Interviewer: What is the target?

Designer: A phage protein, possibly just one domain of it. The site combines hydrophobic helix side chains with neighbouring strands and loops. All structures and binding effects here are computed, not measured.

Interviewer: The target sequence is: MINMHVDLNIVDGDFVFNSSLSAGKLSAAKVIGQDVKHRIIESGLLVKLVKQRNVNGIAPVLTDLELEVEQDDRLKPGTILITYNSDKTLSIEAETKQYGIMKWAGA

The starting minibinder, our first parent sequence, is: SNFSLEALFKYLDEVEQNGKPSEETLENAFKAIDSLVDNLGFSDDQVREILGPQYFQQWLQQRQRQQQ

Folding the sequences together gives this model.
């Protein structure tokens, strides 16, 4: 598509890294991002999150999602931050042990 | 940039509150679903779970027409 003509608040979901990484390190870092993205999707937790209709139902799902992401041992424990924002967006970031912080990028 | 759920929440709210979404809400929900499938790899089963069987069939039909 020329570009993002679909709902601007739901954009290509991919983890992005600091652009200062060398090409080889960036390639390795992207594998971590892709693996974490795959784990999130296969967990079914995003579908569960979408079906919640109140803030109290969302919080336990976010906790489950953090626990799911923490299973990847290439991430630093305790650095997974998943935030449900007032504009009804989800922010996801985590620090890798080797390649710095990755953030979920919507465009 | 953030992963947004707004269009899908509005869809689900209108179905619950009104029995059906407005035409605009449905169109926005389908666009959001297309993005989830194309960019995040959502399965048809996941789409059906979100939309329910009636609107899942409508989404599927619309998507197949776009491939022609």
């Amino acid at each position: 598509m020329i570009n993002m003509h679909v709902d601007l608040n739901i954009v290509d979901g991919d983890f992005v890294f600091n652009s200062s990484l060398s090409a080889g390190k960036l390639s390795a870092a992207k594998v971590i991002g892709q693996d974490v993205k795959h784990r999130i999707i296969e967990s079914g937790l995003l579908v569960k999150l979408v079906k919640q209709r109140n803030v109290n139902g969302i919080a336990p799902v976010l906790t489950d999602l953090e626990l799911e992401v923490e299973q990847d041992d290439r991430l630093k424990p305790g650095t997974i931050l998943i935030t449900y924002n007032s504009d009804k967006t989800l922010s996801i970031e985590a620090e890798t042990k080797q390649y710095g912080i990755m953030k979920w990028a919507g465009a | 940039s953030n992963f947004s759920l707004e269009a899908l929440f509005k869809y689900l709210d209108e179905v619950e509150q009104n029995g059906k979404p407005s035409e605009e809400t449905l169109e926005n929900a389908f666009k959001a679903i297309d993005s989830l499938v194309d960019n995040l790899g959502f399965s048809d089963d996941q789409v059906r779970e979100i939309l329910g069987p009636q609107y899942f069939q409508q989404w599927l039909q619309q998507r197949q027409r776009q491939q022609q």

How do they meet?

Designer: The binder's opening loop and first helix run along target K88 to S91 and across V50 and R53. Binder L40, F42, Q46 and I50 gather around target I41 and V47.

Interviewer: Suppose K20→E were present. Would this be a poorer binder?

Designer: No, it is predicted to be about as good, so the parent sequence stays. Neither side chain steadily touches the target from this loop, though elsewhere binder F3 loses contact with target L46.

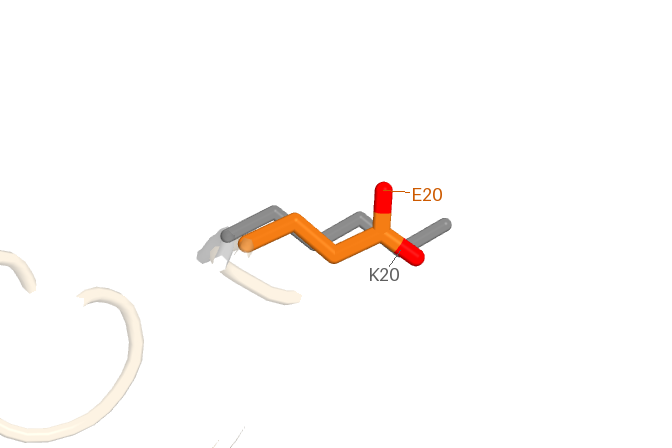
K20→E has no target residue close enough to draw; close-ups show old side chains in gray, new ones in orange and target residues in blue. Throughout, dashed lines are the polar contacts of just the one model drawn; a bond that most other predictions lack is treated as absent in the text.

Interviewer: Would you keep the Q46→K variant or drop it?

Designer: Drop it; predicted binding suffers. In helix 3, glutamine hydrogen-bonds to the backbone of target I41 and rests against V47. Lysine, longer and charged, may fit that arrangement poorly, and the variant has no reliable placement.

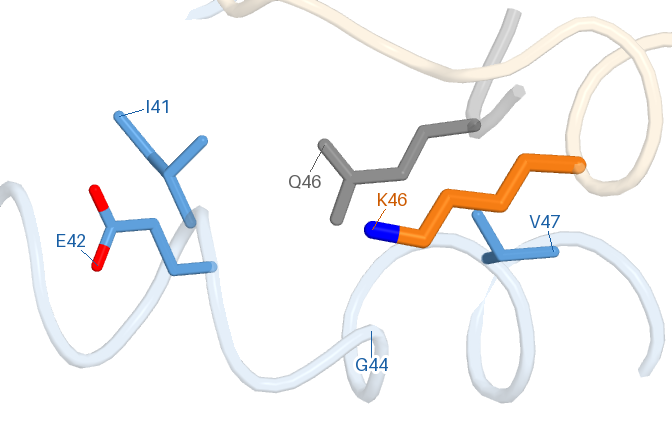
Q46→K beside target I41, G44 and V47.

Interviewer: Would L12→E change how it binds?

Designer: Yes, it is expected to bind more weakly, so we discard it. This helix 1 leucine lies against target V50 and R53. The new geometry is uncertain, but a carboxylate is probably a poor cover for valine, even with arginine nearby.

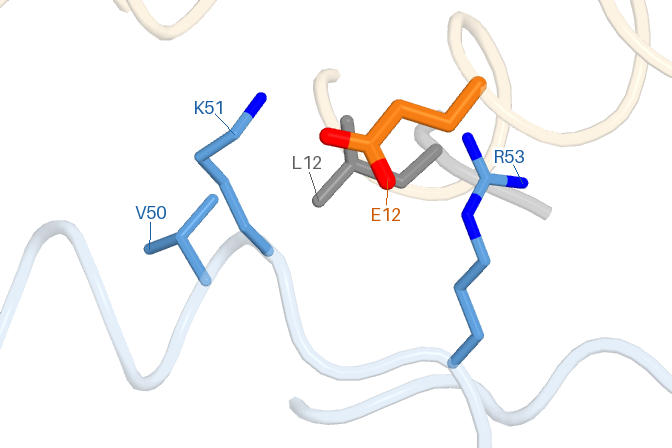
L12→E with target V50, K51 and R53.

Interviewer: In which direction does F3→W/E16→V push binding?

Designer: Downward in the model, with no dependable pose, so neither stays. Binder F3 nestles against target L46, L90 and W104, while E16 forms a salt bridge with target R53. Tryptophan may be too bulky, and valine cannot pair charges; either could be responsible.

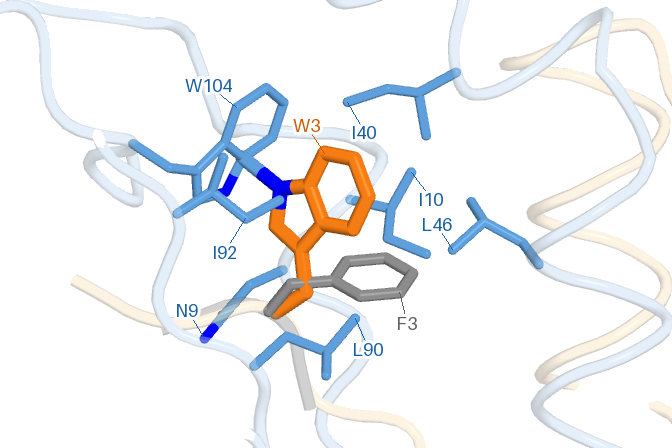
F3→W near target L46, L90 and W104.

Interviewer: Suppose we had E16→Y/L40→A. Would binding be poorer?

Designer: Yes, predicted binding is poorer, and we leave it. Tyrosine gives up the same salt bridge. Alanine shortens a helix 2 side chain that covers target G13, I41 and W104, plausibly leaving a gap. The resulting pose is unresolved.

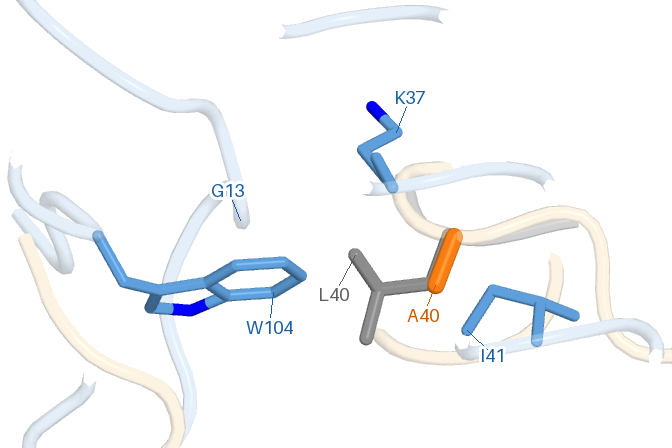
L40→A, laid onto the earlier design's pose, with target G13, I41 and W104.

Interviewer: Keep or drop F3→K/L40→Y?

Designer: Drop it; computed binding falls. Both original residues touch target W104. Lysine brings charge to a greasy patch and tyrosine may crowd it, but with paired mutations and unclear docking, neither can be singled out.

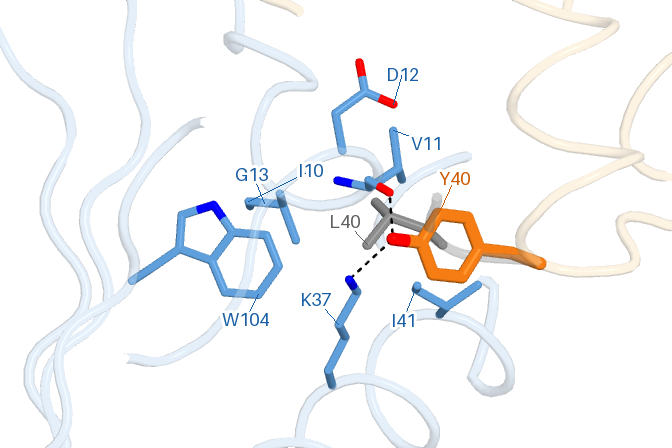
L40→Y near target G13, I41 and W104.

Interviewer: Would L5→F bind any differently?

Designer: Yes, far more strongly by prediction, and it becomes the parent sequence. At the start of helix 1, leucine touches target L49; phenylalanine reaches both L49 and V50. The ring probably fills this hydrophobic space better. That apparently outweighs losing the backbone hydrogen bond to target K88, binder N2's contacts with S91, and F3's with L46.

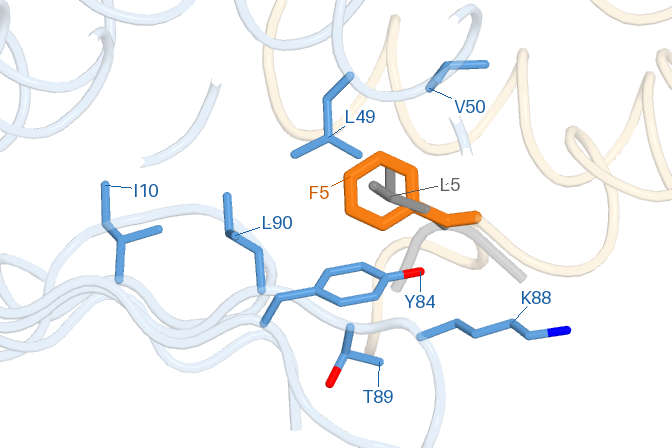
L5→F among target L49, V50, Y84 and L90.

Interviewer: Which way does F5→H/L12→S push binding?

Designer: Sharply downward in the prediction, so it goes. Binder F5 and L12 both cover target V50. Making them polar likely weakens that hydrophobic cover, and no convincing complex emerges.

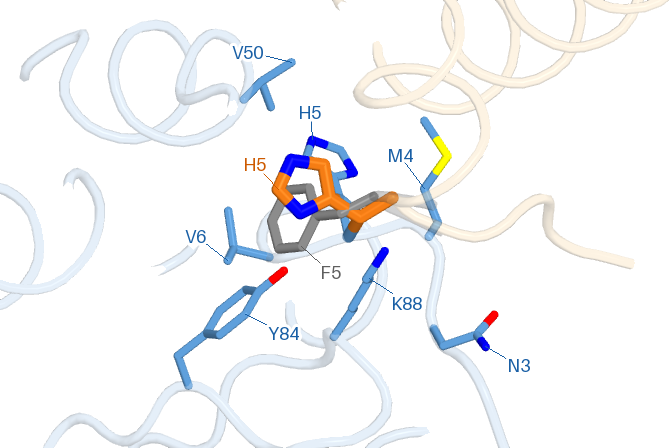
F5→H with target V50, Y84 and K88.

Interviewer: Suppose F9→L/N39→D were present. A poorer binder?

Designer: No, about as good in the model; the parent sequence stands. Binder F9 touches target V50, R53, Y84 and K88, whereas leucine retains only K88. Binder F5 gains Y84, perhaps compensating. In helix 2, N39's contact with target D12 gives way to aspartate grazing that loop and K37.

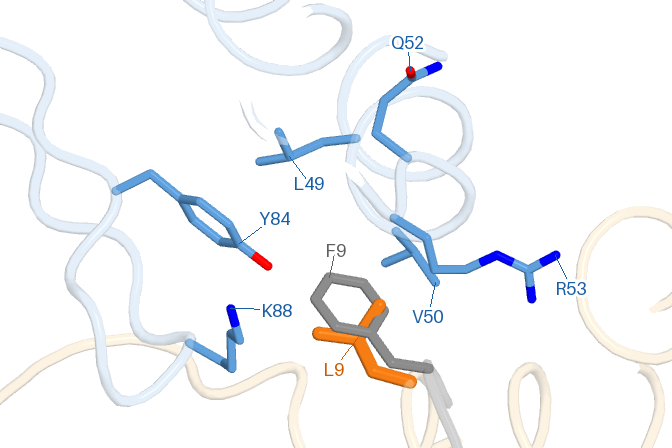
F9→L near target V50, R53, Y84 and K88.

Interviewer: Would you keep S1→D/L12→F?

Designer: No, predicted binding suffers badly, with no trustworthy pose. Binder S1 makes a backbone hydrogen bond to target D12, which an aspartate might repel. Phenylalanine keeps position 12 hydrophobic but may be the wrong shape against target V50 and R53.

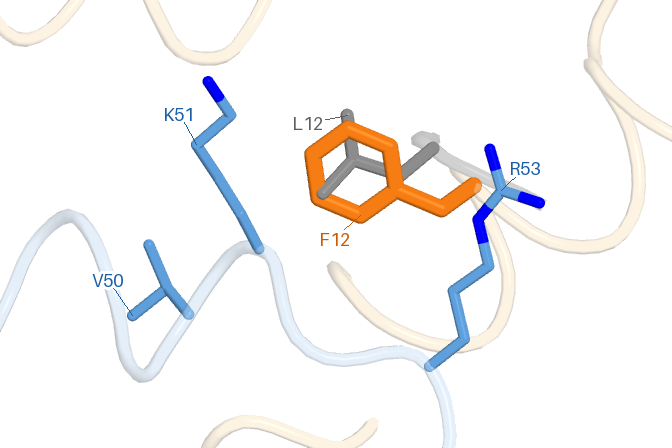
L12→F beside target V50, K51 and R53.

Interviewer: Would L8→M/E49→Y leave binding any different?

Designer: Yes, much weaker as computed, so it is discarded. Binder L8 rests on target V50, and E49 in helix 3 touches V47 and forms a salt bridge with K51. Tyrosine forfeits that charge pair and methionine alters the packing, though the new contacts cannot be read reliably.

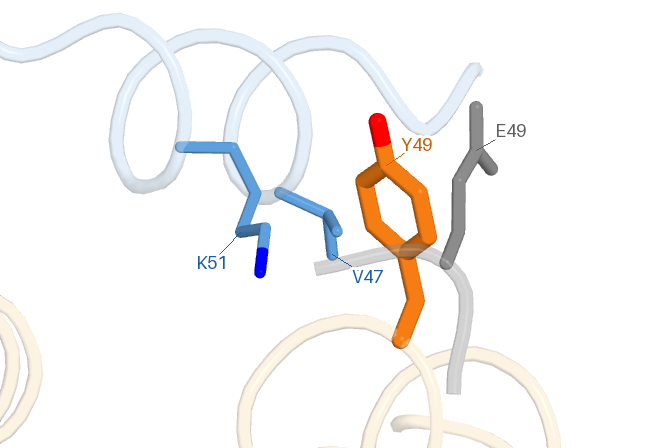
E49→Y with target V47 and K51.

Interviewer: In which direction does A7→P/K20→E move binding?

Designer: Upward, by prediction, and both enter the parent sequence. Neither position steadily touches the target before or after, so contacts don't explain it. K20→E alone was neutral in the starting design, which hints that proline matters, perhaps by shaping the beginning of helix 1.

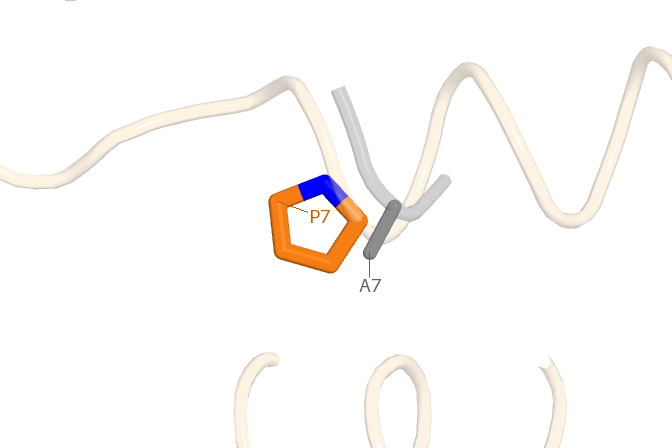
A7→P, with no target residue close enough to draw.

Interviewer: Suppose it carried S4→D/L8→G. Would it bind less well?

Designer: Yes, far less well in the model, and we drop it. Binder S4 only brushes target D87 to T89, where aspartate could meet a like charge. Glycine removes L8's contact with target V50 and may loosen helix 1. Where this variant sits is unclear.

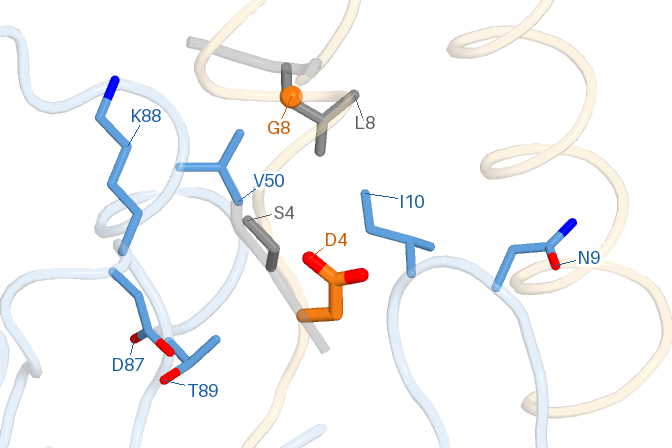
S4→D/L8→G near target V50, D87, K88 and T89.

Interviewer: Keep or drop E6→M/F9→M?

Designer: Keep it as the parent sequence; predicted binding improves. Binder E6 touches target K88, and methionine adds D87. At position 9, methionine retains target V50, Y84 and K88 but releases L49 and R53. Binder S4 gains a hydrogen bond to D87's backbone, F5 reaches Y84, and L12 reaches K51. The flexible side chains may let the helix settle, though their contributions aren't separable.

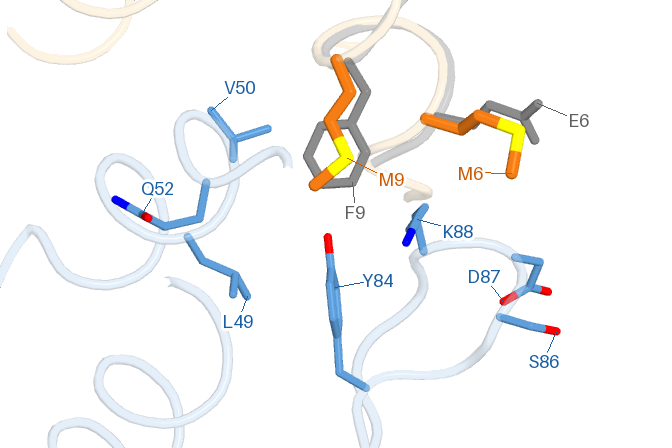
E6→M/F9→M with target V50, Y84, D87 and K88.

Interviewer: Would N2→T/F5→E bind differently?

Designer: Yes, it is predicted to bind far more weakly, without a credible pose, so it goes. Binder N2 merely skims target G106 and A107, while F5 lies against L49, V50 and Y84. Putting charge there is the likelier cause, although threonine isn't tested alone.

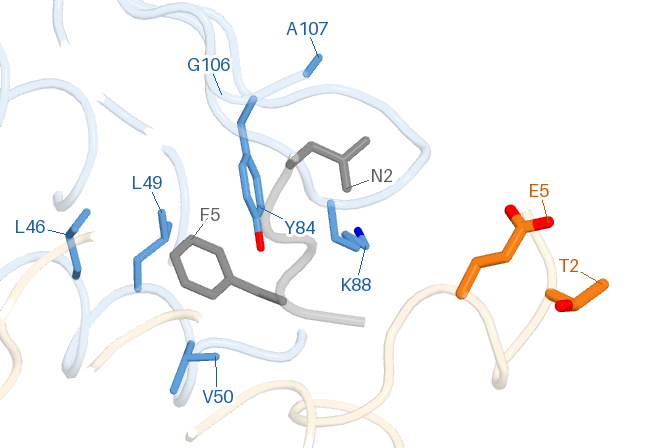
N2→T/F5→E, laid onto the earlier design's pose, near target L49, V50, Y84 and G106.

Interviewer: Which way does M9→V/N39→L push binding?

Designer: Upward in the prediction, and both are retained. Valine keeps target K88 but gives up V50 and Y84, while binder F5 trades Y84 for L90. N39 touches target D12 and makes a backbone hydrogen bond to K37; leucine only grazes V11, G13 and K37. A smaller residue 9 might let F5 reseat, but the contacts don't clearly explain the gain.

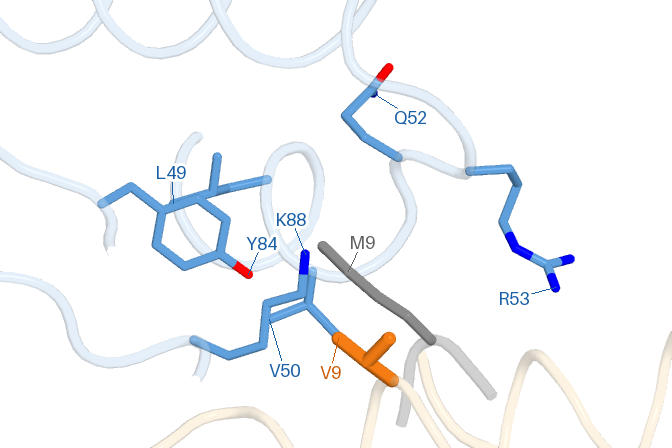
M9→V near target V50, Y84 and K88.

Interviewer: Which design is best overall?

Designer: That one, carrying L5→F/E6→M/A7→P/F9→V/K20→E/N39→L. It has a confidently modelled interface and far better predicted binding than the start: SNFSFMPLVKYLDEVEQNGEPSEETLENAFKAIDSLVDLLGFSDDQVREILGPQYFQQWLQQRQRQQQ

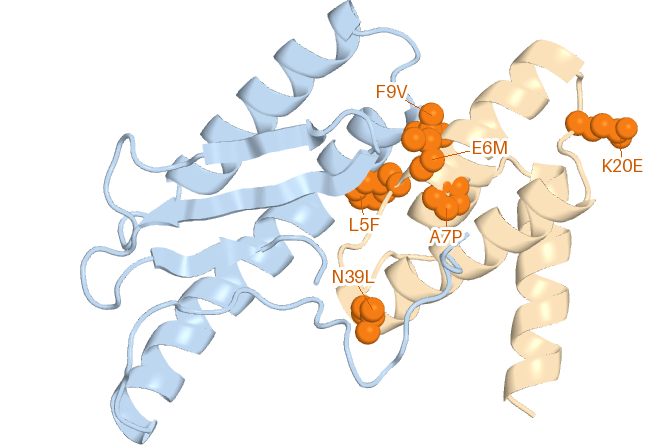
The final complex, with the target pale blue, the binder pale orange and side chains that differ from the start as orange spheres.

Interviewer: So what does this target want from a binder?

Designer: The predictions favor hydrophobic cover around target V50: phenylalanine at binder position 5, the clearest single gain, with leucines at 8 and 12. Binder L40, F42 and I50 cover a second patch spanning target I41, V47 and W104. Near target K88, the best design has methionine at 6 and valine at 9, so a large ring at 9 appears unnecessary. Proline at 7 seems useful without touching the target.

On the polar side, they favor Q46 for its hydrogen bond to target I41's backbone, and retaining D13 and E16 opposite target R53. Avoid polar or charged replacements at 5 and 12, and lysine at 46. Be wary of changing 3, 8, 16, 40 or 49, although that evidence comes only from paired mutations.